# Shaping a helical minibinder against MecI

The target was the methicillin resistance regulatory protein MecI from Gammaproteobacteria. The site lay along its C-terminal helices and an adjoining loop, where aliphatic side chains are bordered by charged ones.

Target sequence: MMEKYQLTPVEHELMEIIWKLGQGTVRDVIACLHPTRHLAYTSVSTILRILQQKNILKAVKAGKQHIYQPLLSKETYAAHSVKNMVKQVFAGDSVNLVAYLVNKNDLSLDDIQAIQTLLESKKKELGK

Starting binder, 64 residues in two helices: SIERLRRELLEIIDDLRGILRRIRAAKEAGDDRARREAVRQFPELNSYFLEVEEMYERELRAAQ

Predicted complex (target, then binder):
Amino acid sequence: MMEKYQLTPVEHELMEIIWKLGQGTVRDVIACLHPTRHLAYTSVSTILRILQQKNILKAVKAGKQHIYQPLLSKETYAAHSVKNMVKQVFAGDSVNLVAYLVNKNDLSLDDIQAIQTLLESKKKELGK
Amino acid sequence: SIERLRRELLEIIDDLRGILRRIRAAKEAGDDRARREAVRQFPELNSYFLEVEEMYERELRAAQ
């Protein structure tokens, strides 16, 4: 459920292209990438397949290629993105904070300790 | 059930803490490859935690 409405930056980039095209093959999506964007065919193919497995896209076979069509509308995604952003701003959801900090790619030892403390607090909240 | 979801959340928290311990150890050892490998494991497990947490909260509300 939550994963369906949370897209990584790369997943969102590819979904924006699919929404603009209406549908497309891996080649169609690659043709819409900015020229300085260096995504391998296999990377795009893998991400689109993951989105299909999550029921965000469906795949229709056309010869030896798949045509990907959005099951998740841009409007539905936008509505849930705003809701998730508001939830993150106002919630004490320590796991969302952890995901944000880990995605920064350069955790300090102090950051790691802060996250450990937050996870321990969440554990105490759930348990005895 | 509510109890099963709670146990699953506790297990996921312990797994996330384990990943953080590996990141800390790799960072202290200067082992950048081990650090990146451990960091890579975090996003999917974190997303799964959020999904289970939402189900758990929903079950708690329904039980009231």

All structures and outcomes here were computed predictions, untested by experiment. Each round mutated the reference, meaning the best design so far. Mutations were always in the binder, and residues numbered above 64 belong to the target.

## Round 1: phenylalanine in place of Leu10, serine in place of Leu20, isoleucine in place of Phe49, aspartate in place of Glu53

Leu10 lay against target Lys123 and Leu126, and Leu20 against Ile115 and Gln116. Phe49 touched Val95 and Lys122, and Glu53 formed a salt bridge with that lysine.

The variant ranked far lower and could not be placed reliably on the target. Lost hydrophobic packing was plausible, but no single mutation could be blamed.

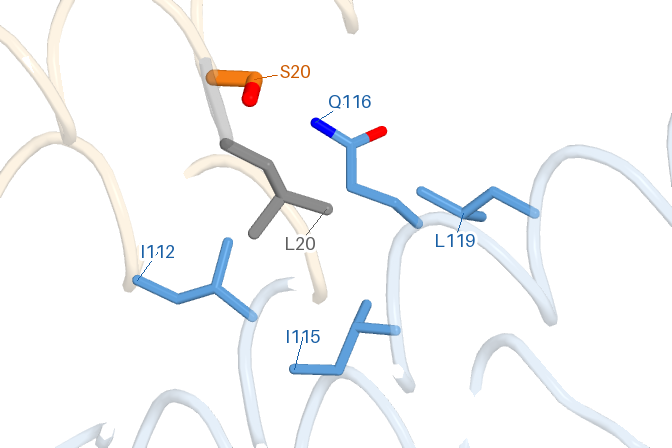
Serine (orange) in place of Leu20 (gray), overlaid on the reference pose beside target Ile112, Ile115, Gln116 and Leu119 (blue). In every panel, a dashed line is a polar contact in that particular model; the text follows the consensus of the predictions, so the two can differ.

## Round 2: glutamine in place of Leu9, valine in place of Lys27, isoleucine in place of Phe42, valine in place of Glu54

Leu9 touched target Leu126, Lys27 hydrogen-bonded to the Leu107 backbone, and Phe42 covered Val98 and Val102. Glu54 had no lasting partner.

This design ranked lower, and its position was uncertain. Valine cannot make lysine's side-chain hydrogen bond, one of several possible costs.

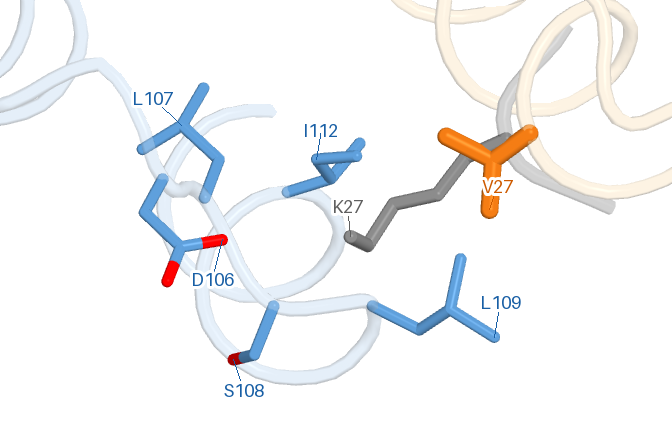
Valine in place of Lys27, overlaid on the reference pose near target Leu107, Ser108 and Leu109.

## Round 3: phenylalanine in place of Asn46

Asn46, a polar residue on the second helix, faced the target's nonpolar Val95 and Ala99.

The mutant ranked higher and became the reference. In a shifted pose, Phe46 reached Val86, Phe90, Val98 and Val102, while Phe49 gained Val89 and Phe90, and Leu50 gained Met85. The ring probably suited this greasy surface better than an amide, which is costly to bury without hydrogen-bond partners.

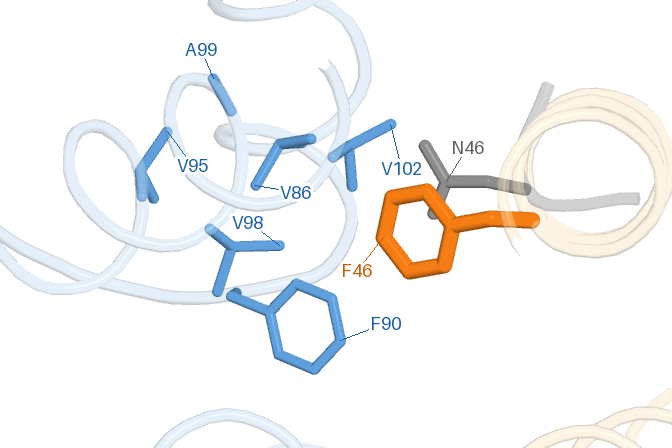
Phenylalanine in place of Asn46, among target Val86, Phe90, Val95, Val98, Ala99 and Val102.

## Round 4: alanine in place of Ser47, asparagine in place of Glu53

Ser47 made no consistent contact, whereas Glu53 touched target Val89 and paired with the charge of Lys122.

The pair ranked lower. Asn53 kept only a hydrogen bond to Lys122, and Ala47 stayed unengaged. Giving up packing and a salt bridge without compensation was the likely cost.

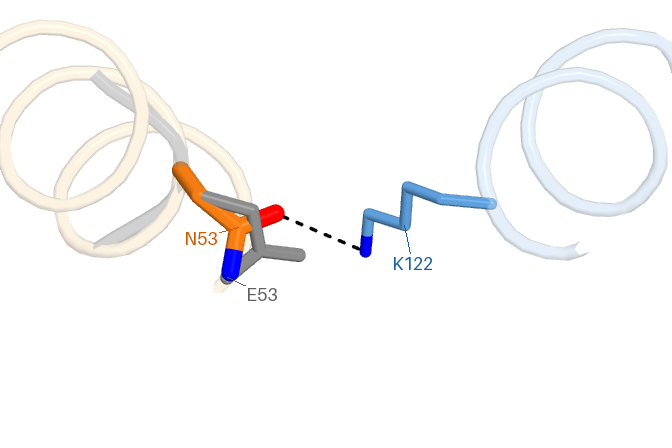
Asparagine in place of Glu53 beside target Lys122, with the earlier binder overlaid on the new pose.

## Round 5: leucine in place of Ile13, tryptophan in place of Asp14, valine in place of both Ile23 and Phe46

Ile13 nestled among target Leu119, Lys122 and Lys123, Asp14 paired with Lys123, and Ile23 met Ile112. Phe46 occupied the patch around Phe90.

The result ranked far lower, without a dependable pose. Shrinking Phe46 may have undone its packing, though the other mutations could also have contributed.

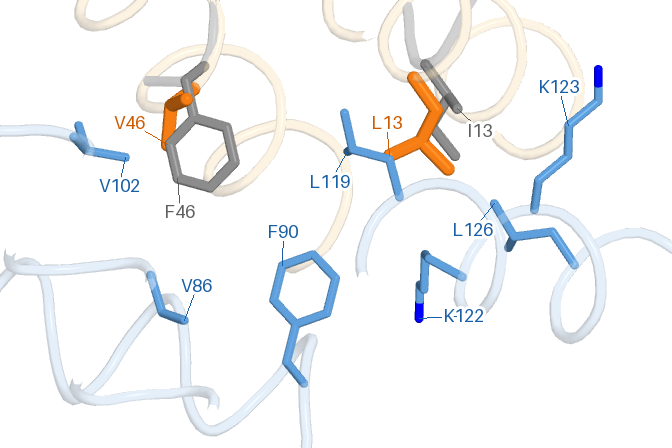
Leucine in place of Ile13 and valine in place of Phe46, overlaid near target Phe90, Val102, Leu119 and Lys123.

## Round 6: valine in place of both Gly18 and Ile23, asparagine in place of Glu53, arginine in place of Tyr56

Gly18 had no regular partner. Ile23 touched target Ile112, Glu53 engaged Val89 and Lys122, and Tyr56 rested on Leu126.

Together the mutations ranked far lower, leaving the binding geometry unresolved. Removing an acid and adding arginine near Lys122 may have been electrostatically unfavorable.

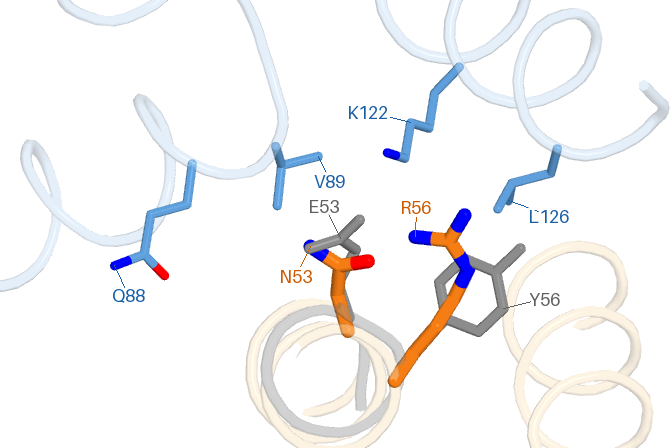
Asparagine in place of Glu53 and arginine in place of Tyr56, overlaid near target Val89, Lys122 and Leu126.

## Round 7: isoleucine in place of Leu10, phenylalanine in place of Arg35, glutamine in place of Leu50, histidine in place of Glu53

Leu10 contacted target Lys123 and Leu126, and Leu50 covered Met85, Val86 and Val89. Salt bridges joined Arg35 to Asp106 and Glu53 to Lys122.

A lower ranking followed. Ile10 kept the same partners, Phe35 met Asn105, and Gln50 and His53 hydrogen-bonded to the Val95 backbone and Lys122, respectively. The pose moved, taking Phe46 off Val86 and Phe90. The new contacts apparently did not repay the lost packing and charge pairs.

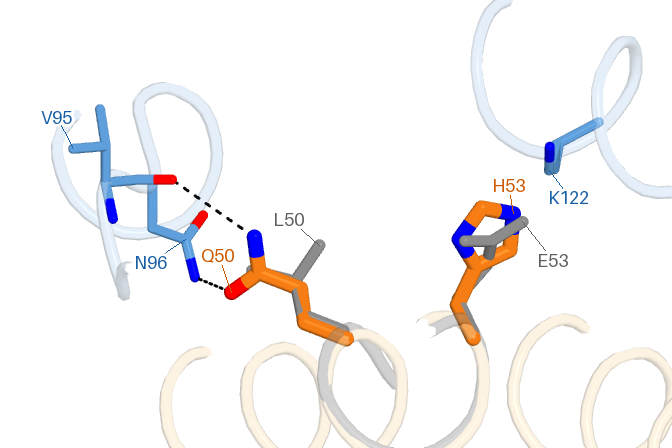
Glutamine in place of Leu50 and histidine in place of Glu53, in the new pose near target Val95, Asn96 and Lys122.

## Round 8: serine in place of Leu20

Leu20, on the first helix, sat against target Ile112, Ile115 and Gln116.

With this mutation alone, the design ranked far lower and had no convincing placement. Small, polar serine probably left the isoleucines uncovered, a loss that might also have accounted for round 1.

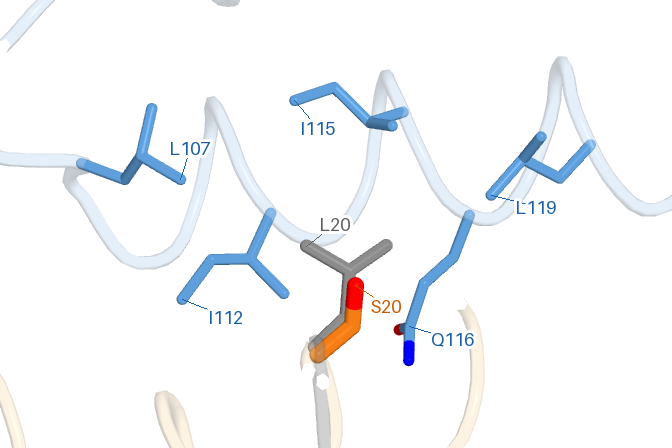
Serine in place of Leu20, overlaid near target Leu107, Ile112, Ile115, Gln116 and Leu119.

## Round 9: arginine in place of Leu10, histidine in place of Arg17, asparagine in place of Leu50, isoleucine in place of Glu54

Leu10 met target Lys123 and Leu126, while Arg17 touched Leu119 and paired with Glu120. Leu50 covered the patch around Val86, and Glu54 was unengaged.

The combination ranked lower. Arg10 retained its neighbors and Ile54 found none. His17 touched Gln116 and Leu119 without a salt bridge, Asn50 only grazed Gln88, and Glu53 lost its packing. Sparser contact along the second helix may have mattered.

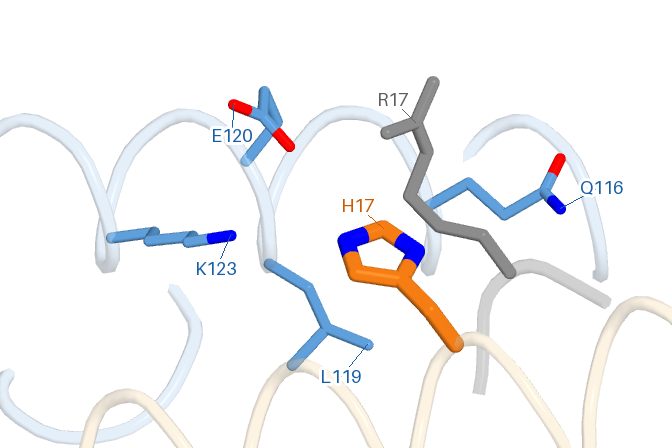
Histidine in place of Arg17, beside target Gln116, Leu119, Glu120 and Lys123.

## Round 10: valine in place of Leu20, asparagine in place of Arg35, tyrosine in place of Phe42, leucine in place of Tyr56

Leu20 and Phe42 converged on target Ile115, Arg35 paired with Asp106, and Tyr56 touched Leu126.

This set ranked far below the reference, and no trustworthy complex emerged. Valine may have been too short, or tyrosine's hydroxyl ill-suited to nonpolar surroundings.

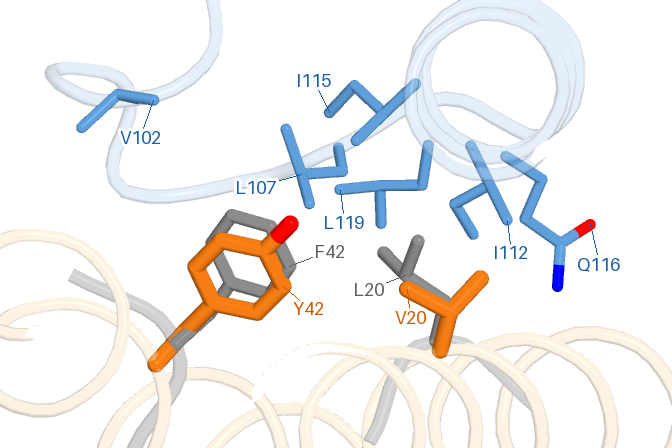
Valine in place of Leu20 and tyrosine in place of Phe42, overlaid near target Val102, Ile112 and Ile115.

## Round 11: phenylalanine in place of Ile13, tyrosine in place of Leu16, tryptophan in place of Arg35, glutamate in place of Leu50

Ile13 and Leu16 shared target Leu119, Arg35 bridged to Asp106, and Leu50 lay on Met85, Val86 and Val89.

The variant ranked far lower, its orientation unsettled. Crowding around Leu119 and a charge against a nonpolar patch were both possible causes.

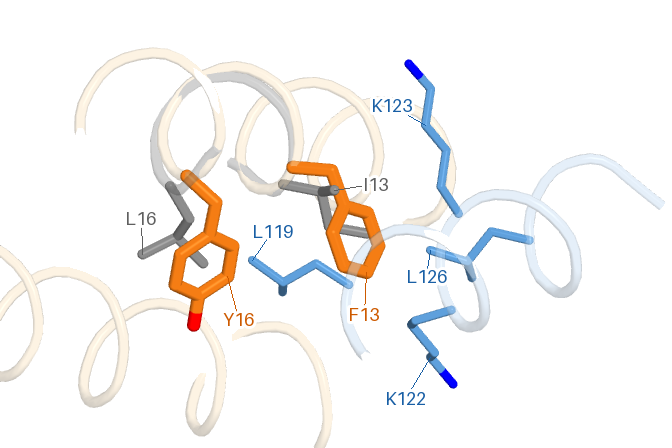
Phenylalanine in place of Ile13 and tyrosine in place of Leu16, overlaid near target Leu119, Lys122, Lys123 and Leu126.

## Round 12: glutamine in place of Arg17, aspartate in place of Ala25, phenylalanine in place of Arg35, arginine in place of Pro43

Arg17 paired with target Glu120 but sat near the like charge of Lys123. Ala25 had no stable contact, Arg35 paired with Asp106, and Pro43 brushed Val102.

Ranking higher, this design became the reference. Gln17 hydrogen-bonded to Glu120, Phe35 met Leu107, and Arg43 hydrogen-bonded to the backbone of Val102 and Lys104. Asp25 remained free. As the pose shifted, Phe42 gained Val102 and Phe46 left Val86 and Phe90. Reduced repulsion, backbone hydrogen bonds and removal of a helix-straining proline could each have helped.

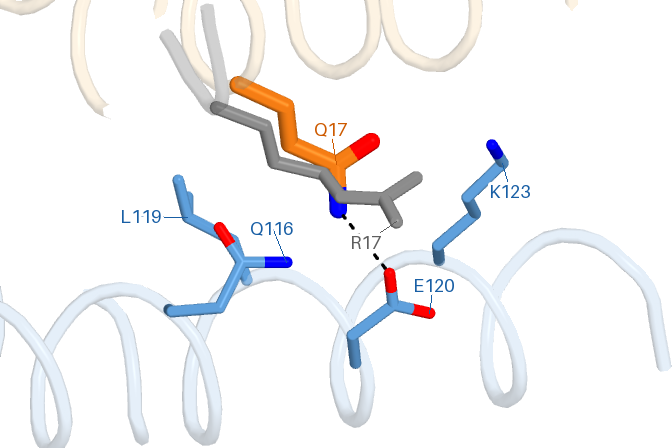
Glutamine in place of Arg17, beside target Gln116, Leu119, Glu120 and Lys123.

## Round 13: glutamine in place of Leu50, asparagine in place of Glu53

Leu50 now only skimmed target Val95, while Glu53 still paired with Lys122.

The double mutant ranked higher and was carried forward. Gln50 lightly touched Val95 and Ala99, Asn53 hydrogen-bonded to Lys122, and Arg43 gained a hydrogen bond to Asn103. Binder Glu57 took over the Lys122 salt bridge, perhaps explaining why Asn53 fared differently than in round 4. A mutation's value can depend on its surroundings.

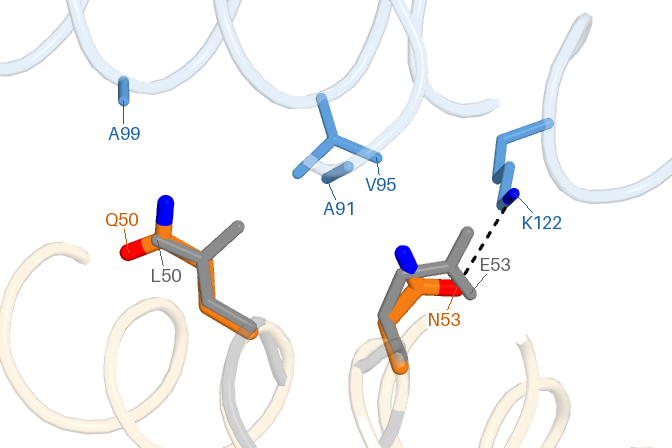
Asparagine in place of Glu53 and glutamine in place of Leu50, in the new pose near target Val95, Ala99 and Lys122.

## Round 14: tryptophan in place of Ile23

Ile23, late in the first helix, touched target Ile112.

Tryptophan ranked lower. It reached Val102, Leu107, Ile112 and Ile115, but Phe35 lost Leu107 and Arg43 lost its bond to Asn103. The bulky ring probably won its contacts at its neighbors' expense.

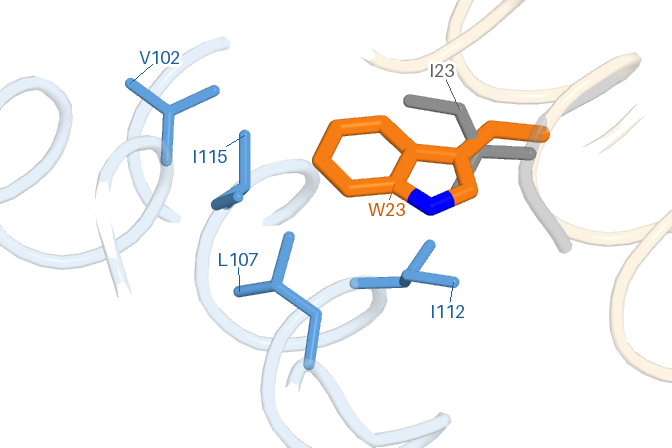
Tryptophan in place of Ile23, among target Val102, Leu107, Ile112 and Ile115.

## Round 15: glutamine in place of Arg6, asparagine in place of Val39, isoleucine in place of Leu45, tryptophan in place of Phe46

Arg6 engaged target Leu126, Val39 grazed Val102 and Leu107, and Leu45 lacked a partner. Phe46 covered Val95, Val98 and Ala99.

The ranking was far lower. Gln6 kept Leu126, Asn39 hydrogen-bonded to the Val102 backbone, and Ile45 stayed unengaged. Trp46 met Phe90 and Val98 in a shifted pose that cost Lys27, Phe35 and Phe42 packing contacts. An oversized ring may have driven that shift, although it was not tested alone.

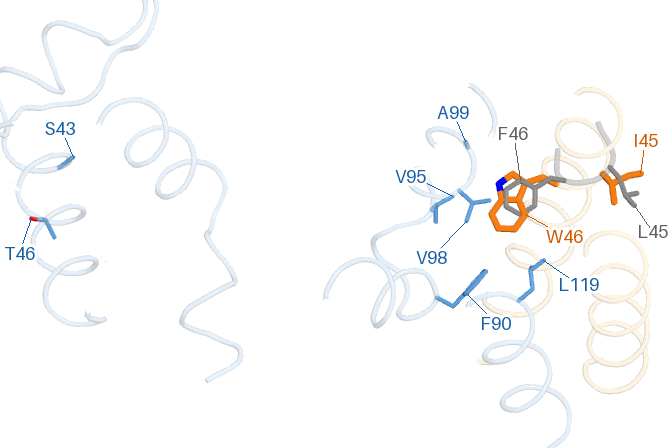
Tryptophan in place of Phe46 and isoleucine in place of Leu45, with target Phe90, Val95, Val98 and Ala99.

## Round 16: glutamate in place of Arg24, phenylalanine in place of Tyr48

Arg24 leaned on target Ile112, and Tyr48 made no persistent contact.

The rank was essentially unchanged. Glu24 only brushed Leu109 and Ile112, Phe48 found no partner, and Lys27 lost Ile112. This peripheral packing seemed to contribute little.

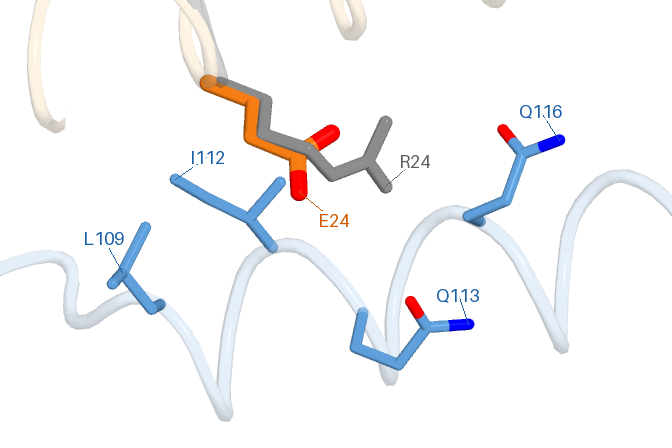
Glutamate in place of Arg24, near target Leu109, Ile112, Gln113 and Gln116.

## Round 17: glutamine in place of Leu20, phenylalanine in place of Tyr56

Leu20 still covered target Ile112, Ile115 and Gln116, and Tyr56 lay on Leu126.

The design ranked far lower and yielded no reliable pose. Since position 56 kept its ring, polarity at position 20 was the likelier cause, consistent with round 8.

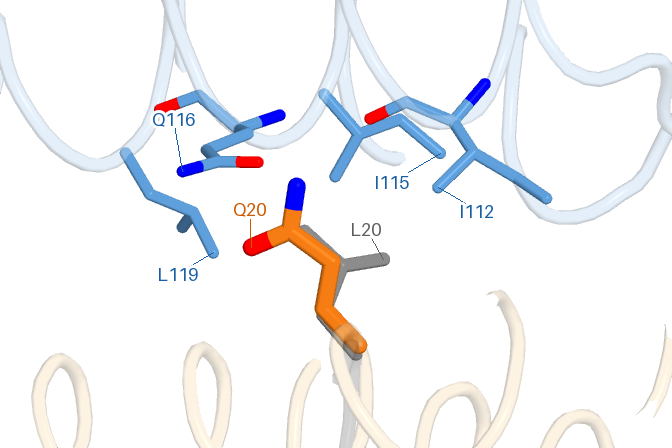
Glutamine in place of Leu20, overlaid near target Ile112, Ile115, Gln116 and Leu119.

## Round 18: threonine in place of Ile2, isoleucine in place of Leu10, valine in place of both Gly18 and Ile23

Ile2 and Gly18 had no lasting contacts. Leu10 touched target Lys123 and Leu126, and Ile23 touched Ile112.

This variant ranked higher and took over as the reference. Ile10 and Val23 kept those partners, while Thr2 and Val18 gained none. Glu28 picked up Leu109, but Gln17, Phe42 and Asn53 shed contacts, so the interface offered no clear explanation. Replacing a flexible glycine may have steadied the first helix.

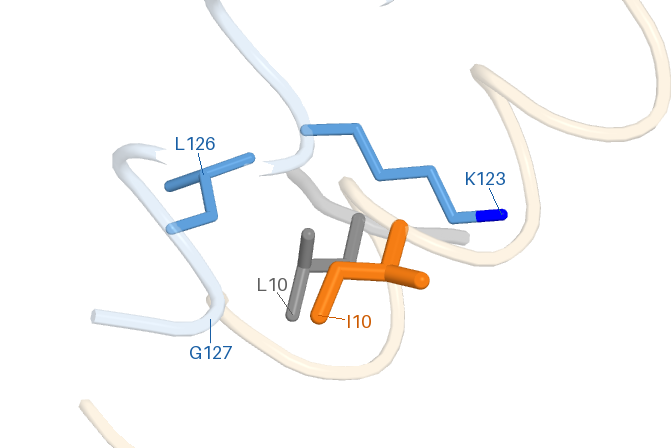
Isoleucine in place of Leu10, beside target Lys123, Leu126 and Gly127.

## Round 19: alanine in place of Leu9, methionine in place of Gln17

Leu9 rested on target Leu126, while Gln17 made only glancing contact with Leu119, Glu120 and Lys123.

The variant ranked about level, so the reference stayed. Ala9 scarcely reached Leu126, Met17 settled against Leu119 and Glu120, and Asn53 regained its bond to Lys122. Gains and losses may have cancelled.

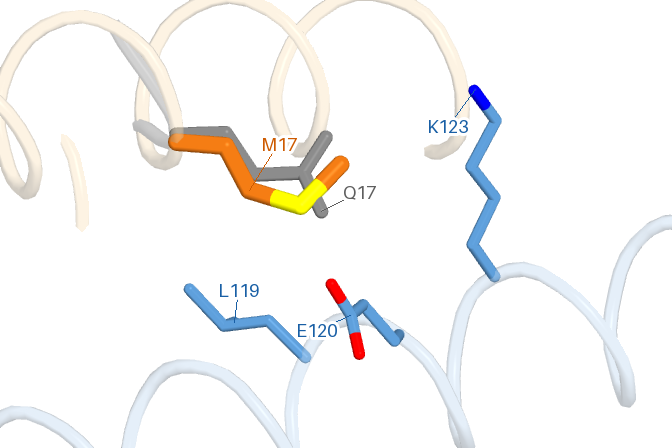
Methionine in place of Gln17, beside target Leu119, Glu120 and Lys123.

## The resulting design

The best design came from round 18 and ranked far higher than the start, with a confidently predicted interface. It carried Thr2, Ile10, Gln17, Val18, Val23, Asp25, Phe35, Arg43, Phe46, Gln50 and Asn53.

Final sequence: STERLRRELIEIIDDLQVILRRVRDAKEAGDDRAFREAVRQFRELFSYFQEVNEMYERELRAAQ

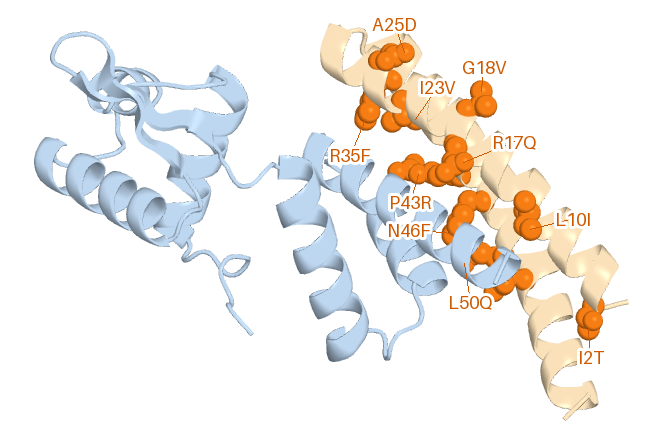
The final complex, with the target pale blue, the binder pale orange and side chains differing from the start as orange spheres.

## What MecI wanted from a binder

The predictions favored an aliphatic stripe on the binder's first helix. Leu20, against target Ile112 and Ile115, had the strongest support, as every variant with a smaller or polar residue there ranked far lower. Ile10, Ile13 and Leu16 continued the stripe over Leu119 through Leu126, and position 23 suited valine or isoleucine.

On the second helix they favored aromatic rings, most clearly Phe46 against target Val95, Val98 and Ala99. Phe35, Phe42, Phe49 and Tyr56 extended that surface, though none was tested alone. Around it, binder Asp14 complemented target Lys123, while the long, basic Lys27 and Arg43 hydrogen-bonded to the target backbone.

The predictions argued against polarity at position 20 and tryptophan at 23. Less certainly, they disfavored valine or tryptophan at 46, aromatic rings at 13 and 16, and removing an acid beside target Lys122 without compensation. Side chains sized to their patch tended to fare better than those that simply reached more of the target.